Editing a minibinder against a fungal protein-serine/threonine phosphatase, swap by swap

The target is a protein-serine/threonine phosphatase from the chytrid fungus Batrachochytrium dendrobatidis.

Target sequence: MHRVRDLHDGRKVVLTERVHEFLDWAQKYYEISVCSLGDQPYVDMVVNVLDPSRTVIRGIAYSARNEYMYISQSWSSRRPPKDLLSLFPYCAEREPGLPTIDPIIIDDNVSMWPADQQDNIIVVRENTQSKVWNVSLFPVVQQALSYVHESYFRQLDAWGASEKSQRGAPPTATGCYKEYLRRELSFKIASAPTGIVSDGPTGSVVAMPEAIATVSS

Starting binder, 94 residues: MAIDLRNIKDSDLIELVKKIAKERGLEEYAKNAKYLVPVFRKRFGNRLRIYALVILFHERPDGKVILLKVLIRFDEDGNVVKVFIREFELEPEE

Co-folded model of the target and the binder:
């Protein structure tokens, strides 16, 4: 069941069912950012509805339209591409001896991202072909994110403990997601029940894995 | 050459990127340079890396827009350490 919320400038936003439960879980493991094709004031208002204390969405709330603000008003109907470079420029670099840090993207529209970033995407989409297809979005995404987080930090620790002469490339979150897909042998594209859940209201969730403090024994 | 990282002015970054574009044969984009800067600071161990992202654009007569995203990494003294350029060709949405 989707919920409609009013923004104080009169616009409406449609929230995916149980989005708050998902975010409350995910923020324990990932730094959460948002990338949207709405303008920056719209994005800021939506984030305020989702997380008024900004204790959950601690990363960047970014409008891809910021990149178009200098072109002209005649382009206001155009959709800028989403791009990880605008949120996390350091992800474009690879340096020997440093971990590679890349995020996982959760989005229903793969084509809005550059081709070299599409492997970062857990694809979620509306299932409009069958009303009996009622697979909840968040258990599927949550299972993948749980695996990626655990696998990434386990592999990173092993990589860091290995001899420098024998080190290969460091692990990546995207590599761990590809590993997850192979192990599960099933890729389900979870969908929200409606076309109302689109790129516009909330945009893409971009999740950067975070290390969790461990309890010393 | 060196940018004052404590008081970064948009004009300084735009001039720097225009020089980079000229050196790389991309002067056409420098005519219509625009500036969108989040100055990003990211710590890697005991090192601080500082980035600026500058966007250049060129609108062609056929309505296509070419965007260049010029990512510049600075050291802590404001010297350019690395430049990365990504190009986008955009079409009107219809």

The structures here are computed, and so is every reported effect, which rests on how a structure prediction model rates the interface; nothing was measured in a lab.

1. The first variant carries K82R and R86Q, both on the binder's fourth strand. It is expected to be a weaker binder than the starting design, which stays the template. Binder Arg86 forms salt bridges with target Asp83 and Asp116; Gln86 keeps only a hydrogen bond to Asp116. Lys82 touches target Glu93 lightly, and Arg82 settles on nothing. Neutral glutamine probably answers two aspartates less well than arginine does, though the two swaps were not separated.

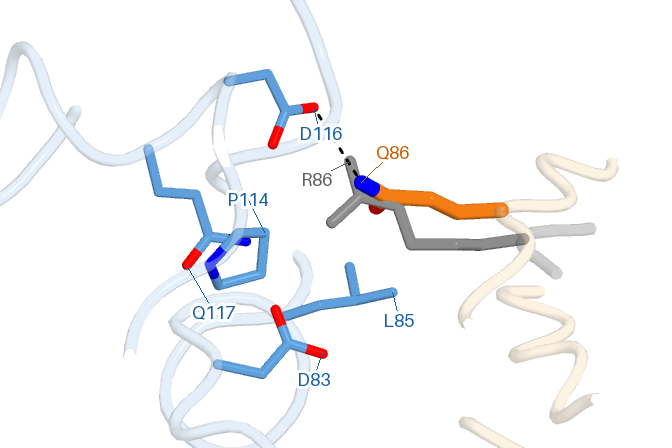
The binder's R86Q swap, with the old side chain in gray, the new one in orange and target residues Asp83, Asp116 and Gln117 among those in blue. In every panel, a dashed line is a polar contact in that particular model; some don't hold up in repeat predictions, and the text doesn't count them.

2. Next come F40R on strand 1, N79R in a loop and L90F on strand 4. Predicted affinity is higher, so all three swaps are carried into the new template. Binder Phe40 rests on target Pro89. Arg40 keeps that contact, adds Ile60, and its side chain hydrogen-bonds to the backbone of Leu87, which phenylalanine's side chain cannot do. Residue 79 has no steady contact before or after, while Phe90 trades Leu90's packing on Tyr68 for light touches on Trp75 and Arg78. Arg40 offers the clearest explanation, but the trio was tested only together.

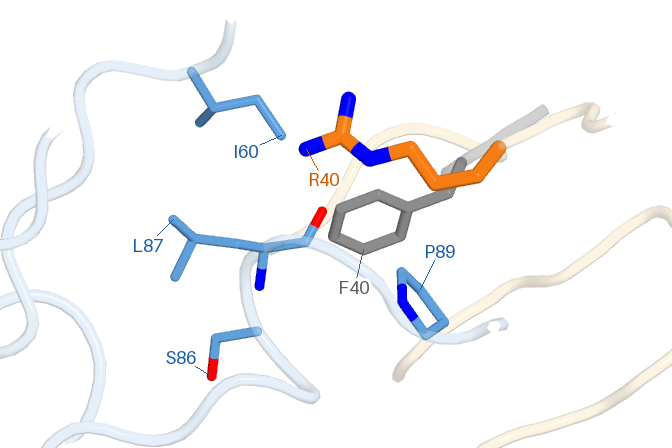
The binder's F40R swap beside target residues Ile60, Ser86, Leu87 and Pro89.

3. This variant pairs K42R on strand 1 with P92V in the loop near the binder's C-terminus. The predicted strength is about the same, and the template stands. Lys42 lies against target Tyr90; Arg42 does too, and adds a hydrogen bond to it. Meanwhile Val92 loses Pro92's packing on Trp75, and the salt bridge from binder Lys82 to target Glu93 disappears. The gain and the losses may simply offset each other.

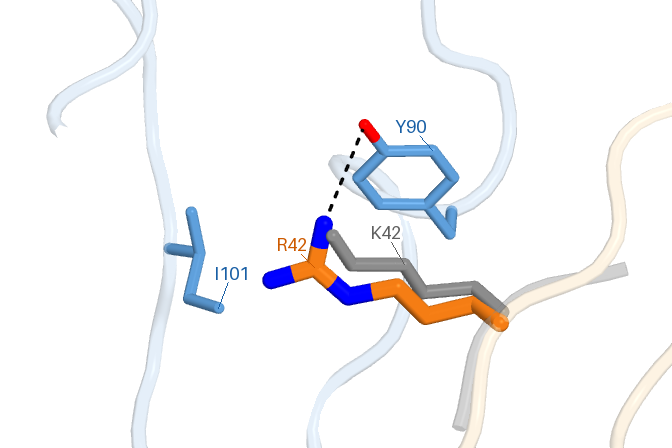
The binder's K42R swap, shown with target residues Tyr90 and Ile101.

4. V37Q on strand 1 and L53F on strand 2 are tried together. The pair is predicted to destabilize the complex, and neither swap is kept. Locally the contacts look richer: Gln37 hydrogen-bonds to the backbone of target Ser86, and Phe53 packs on Leu85, Ser86 and Pro89, where Leu53 made only light contact. Elsewhere, binder Arg40 loses Ile60, Tyr51 loses Pro89 and Phe88 loses Pro114. One possibility is that the bulkier phenylalanine disturbs its neighbors.

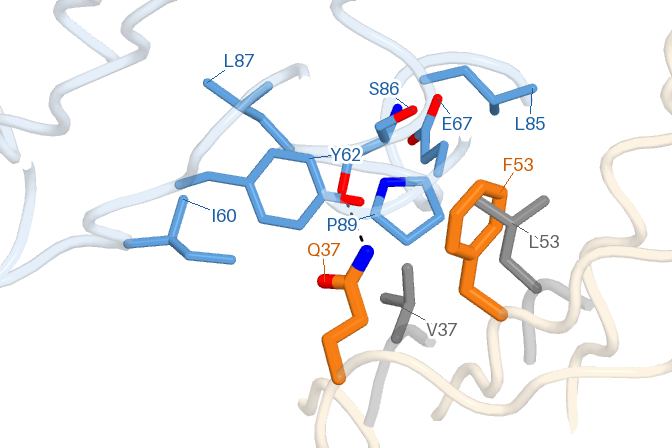
The binder's V37Q and L53F swaps near target residues Leu85, Ser86, Leu87 and Pro89.

5. Here the swaps are R73F on strand 3 and E93D in the C-terminal loop. Set against the template, which remains in place, this is expected to be a weaker binder. Arg73 makes salt bridges with target Glu93 and Glu95; Phe73 packs on Tyr90 and Glu93 but has no charge to offer. Asp93, by contrast, gains a salt bridge with target Arg78, where Glu93 of the binder only grazed it. Arg40's packing on Ile60 and Pro89 also goes, as does Tyr51's hydrogen bond to target Glu93. Losing a positive charge opposite two glutamates is a likely contributor.

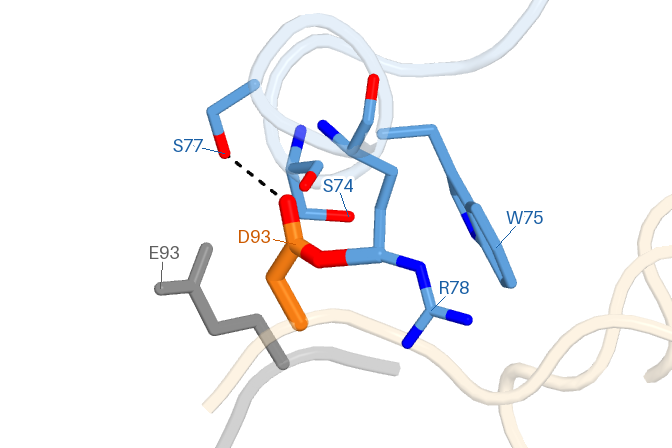
The binder's E93D swap among target residues Ser74, Trp75, Ser77 and Arg78.

6. Two lysines arrive at once: Y51K on strand 2 and E93K in the C-terminal loop. Predicted affinity is far lower, and the template is unchanged. Tyr51 packs on target Pro89 and Tyr90 and hydrogen-bonds to Glu93, while binder Glu93 sits lightly by Ser77 and Arg78. With both lysines in, the model no longer places the binder with confidence, so no new contacts can be read. Lys93 would bring positive charge toward Arg78, which may contribute, but the two swaps cannot be told apart.

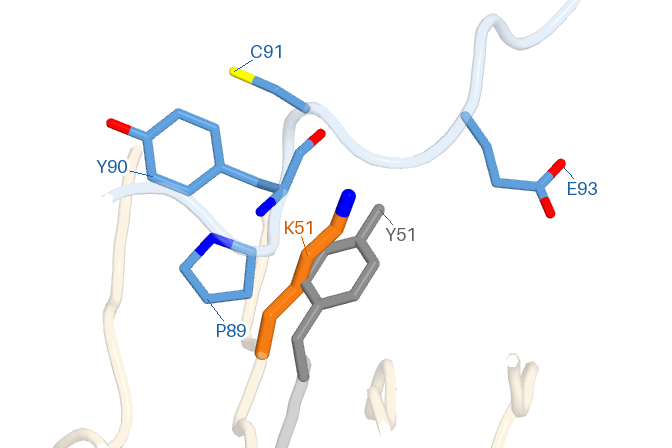
The binder's Y51K swap, with target residues Pro89, Tyr90, Cys91 and Glu93.

7. Position 51 changes again, this time as Y51I, alongside G63W on strand 3. The prediction barely moves, and the template is retained. Ile51 still packs on target Pro89 and Tyr90, though it gives up tyrosine's hydrogen bond to Glu93. Trp63 touches Trp75 as lightly as Gly63 did. Binder Arg49 gains a hydrogen bond to the backbone of Tyr90, and Phe84 gains packing on Ala92. A nonpolar side chain seems able to cover the proline and tyrosine here.

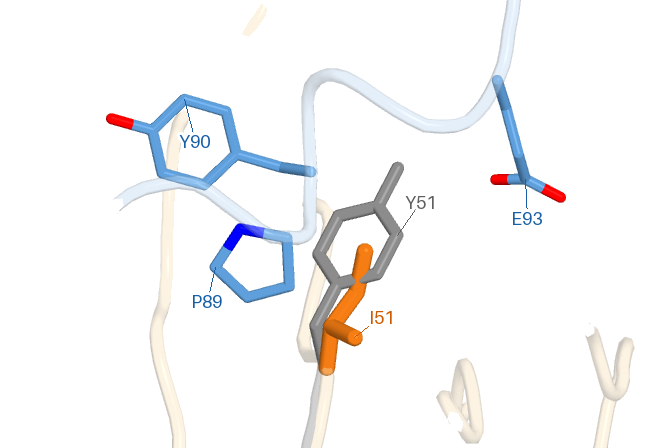
The binder's Y51I swap beside target residues Pro89, Tyr90 and Glu93.

8. The swaps are P38I on strand 1 and F57N on strand 2. Together they are predicted to stabilize the complex, and both pass into the template. Pro38 has no steady partner, whereas Ile38 packs on target Tyr62. Phe57 is also without a steady contact in this template; Asn57 hydrogen-bonds to the backbone of Glu67. Binder Arg86 regains its salt bridge with Asp83 as well. A nonpolar side chain against an aromatic ring and a polar one at exposed backbone are both sensible matches, but their shares are unknown.

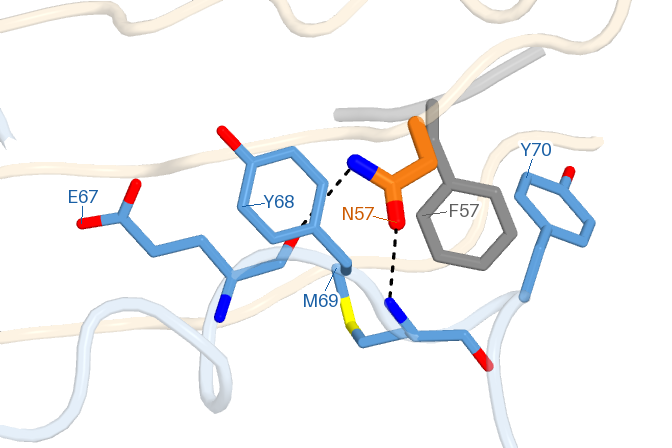
The binder's F57N swap near target residues Glu67, Tyr68, Met69 and Tyr70.

9. E59L on strand 2 is combined with L71I on strand 3. This variant is expected to be a stronger binder, and it becomes the template with both swaps. Glu59 has no steady contact, while Leu59 packs on target Tyr70, a better match for a nonpolar side chain than a charged one. Ile71 keeps Leu71's packing on Pro89 and adds Leu85. Some contacts fade, including Tyr51 on target Glu93 and Lys69 on Leu85, so the gain is not uniform.

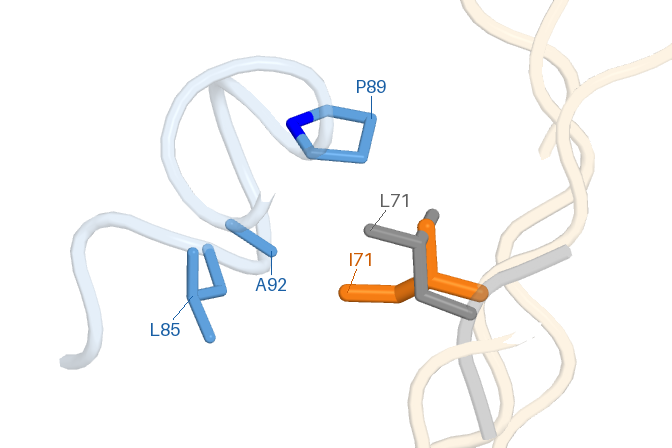
The binder's L71I swap, shown with target residues Leu85, Pro89 and Ala92.

10. Three swaps follow: G45Y in a loop, L67M on strand 3 and E91P in the C-terminal loop. Predicted strength stays level, so none is adopted. Tyr45 packs on target Pro99, Met67 adds Tyr68 to Leu67's contact with Glu67, and Pro91 packs on Arg78. Against that, binder Leu36 loses Met69 and Phe88 loses Pro81. The extra contacts bring no predicted benefit.

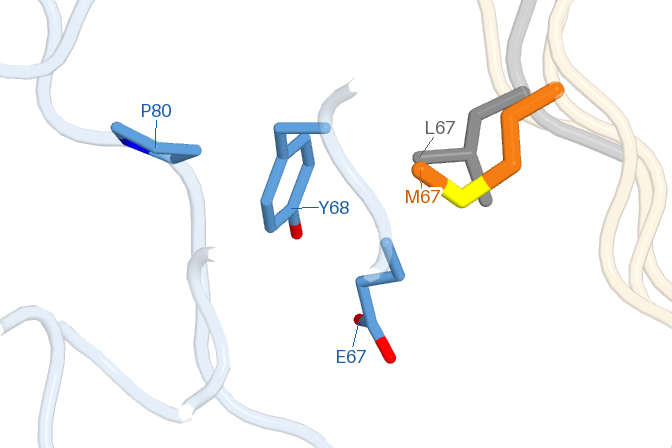
The binder's L67M swap beside target residues Glu67, Tyr68 and Pro80.

11. G45Y returns, now with I71L on strand 3. Predicted affinity is lower, and the template keeps Gly45 and Ile71. Tyr45 again packs on target Pro99. Leu71 holds Pro89 but drops Leu85, and binder Phe84 loses Ala92. Leucine and isoleucine are equally nonpolar, so the difference probably lies in how their shapes fit.

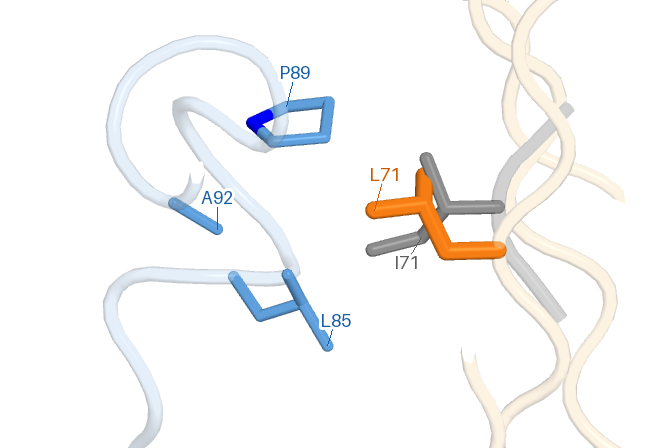
The binder's I71L swap among target residues Leu85, Pro89 and Ala92.

12. L36M on strand 1 joins G45Y. There is no clear predicted change, and the template carries on. Leu36 packs on target Asn66, Glu67 and Met69; Met36 keeps the first and last of these. Tyr45 reaches Leu98 and Pro99, and binder Lys34 gains a hydrogen bond to the backbone of Met69. Methionine, also nonpolar, appears to be a fair substitute.

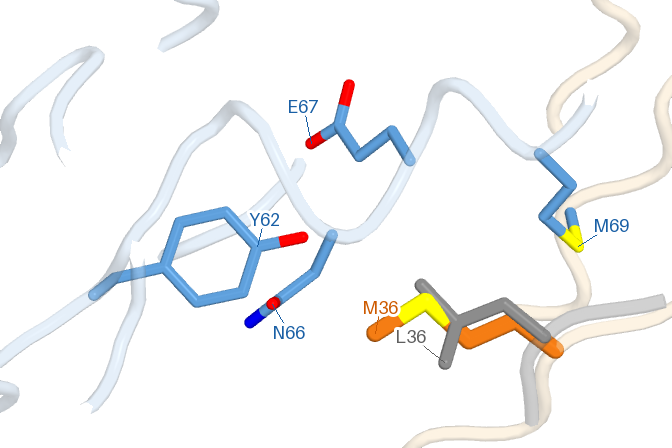
The binder's L36M swap with target residues Tyr62, Asn66, Glu67 and Met69, in the variant that also carries G45Y.

13. This variant holds L36M, I71L and F84I, the last on strand 4. It is predicted to destabilize the complex relative to the template, which stays. Met36 again lets go of target Glu67, and Leu71 again lets go of Leu85. Phe84 packs on Ala92 and Glu93, but Ile84 only grazes Ala92. The smaller side chain may cover less surface, though I71L could equally account for the drop.

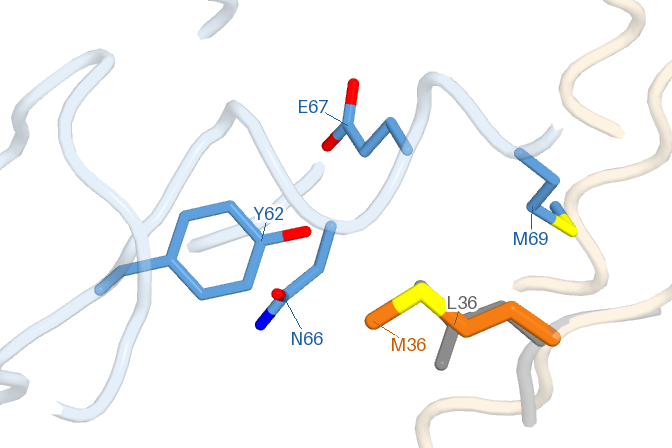
The binder's L36M swap with target residues Tyr62, Asn66, Glu67 and Met69, in the variant that also carries I71L and F84I.

14. L36M, G45Y and L67M are now combined. The result is predicted to bind about as well as the template, which is not replaced. Met36 keeps all of Leu36's contacts and adds target Tyr62, Tyr45 packs on Leu98 and Pro99, and Met67 adds Tyr68. The contacts do not explain why so many additions leave the prediction flat.

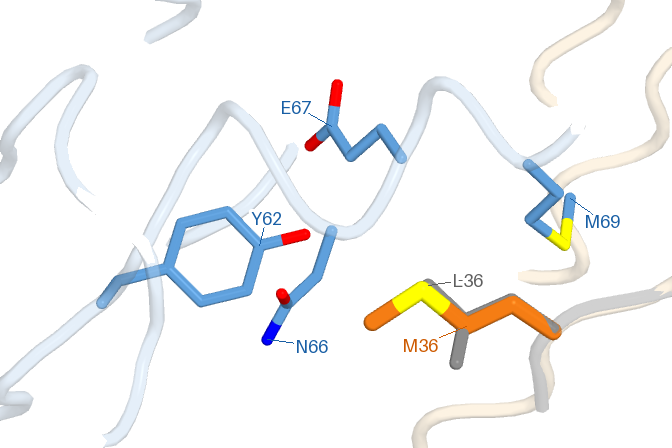
The binder's L36M swap with target residues Tyr62, Asn66, Glu67 and Met69, in the variant that also carries G45Y and L67M.

15. The last variant has R49N on strand 2, I71Y on strand 3 and R86N on strand 4. It is expected to be a weaker binder, so the template is untouched. Arg49's salt bridges with target Glu93 and Glu95 vanish, as does Arg86's with Asp116; neither asparagine finds a steady contact. Tyr71 hydrogen-bonds to Asp83 and keeps Leu85 but loses Pro89. Removing two positive charges that face acidic residues is a likely cause, with the change at 71 a possible partner.

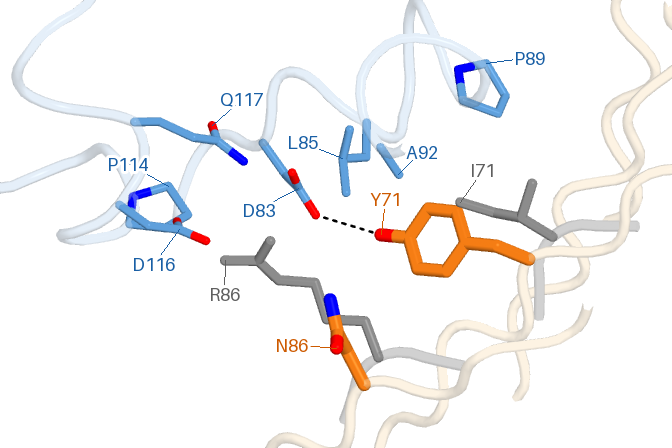
The binder's I71Y and R86N swaps near target residues Asp83, Leu85, Pro89 and Asp116.

The overall best is the variant from trial 9, which combines F40R, N79R, L90F, P38I, F57N, E59L and L71I. It is predicted to bind far more strongly than the starting design.

Final binder: MAIDLRNIKDSDLIELVKKIAKERGLEEYAKNAKYLVIVRRKRFGNRLRIYALVILNHLRPDGKVILLKVIIRFDEDGRVVKVFIREFEFEPEE

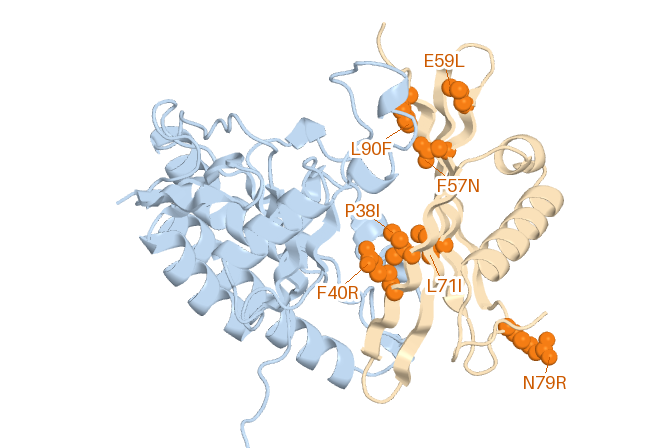
The whole final complex, with the target in pale blue, the binder in pale orange and the side chains that differ from the start as orange spheres.

What this target wants from a binder

The predictions favor positive charge opposite the target's acidic residues. Binder Arg49 and Arg73 face Glu93 and Glu95, and Arg86 faces Asp116. Every variant that neutralizes one of these is predicted to be weaker, though always alongside other swaps. Lys69, which bridges Glu67 and Asp83, was never changed.

Between these charges, the surface around target Leu85, Pro89 and Tyr90 favors nonpolar contact. Isoleucine at binder position 71 has the best support: going back to leucine looks worse in two variants, and G45Y, the partner in one of them, is neutral in others. Position 51 accepts tyrosine or isoleucine, while lysine there, paired with E93K, coincides with the largest predicted loss. Arginine at 40 suits the edge near Ile60 and Leu87, where it can also reach backbone.

Toward target Tyr62 and Tyr70, nonpolar side chains at 38 and 59 are favored, with asparagine at 57 for the backbone of Glu67; each arrived in a pair. Leucine and methionine look interchangeable at 36, and probably at 67. Tyrosine at 45 adds contacts without predicted gain.

The things to avoid are giving up those arginines, putting lysine at 51 and 93 together, and assuming that more contacts mean a stronger binder.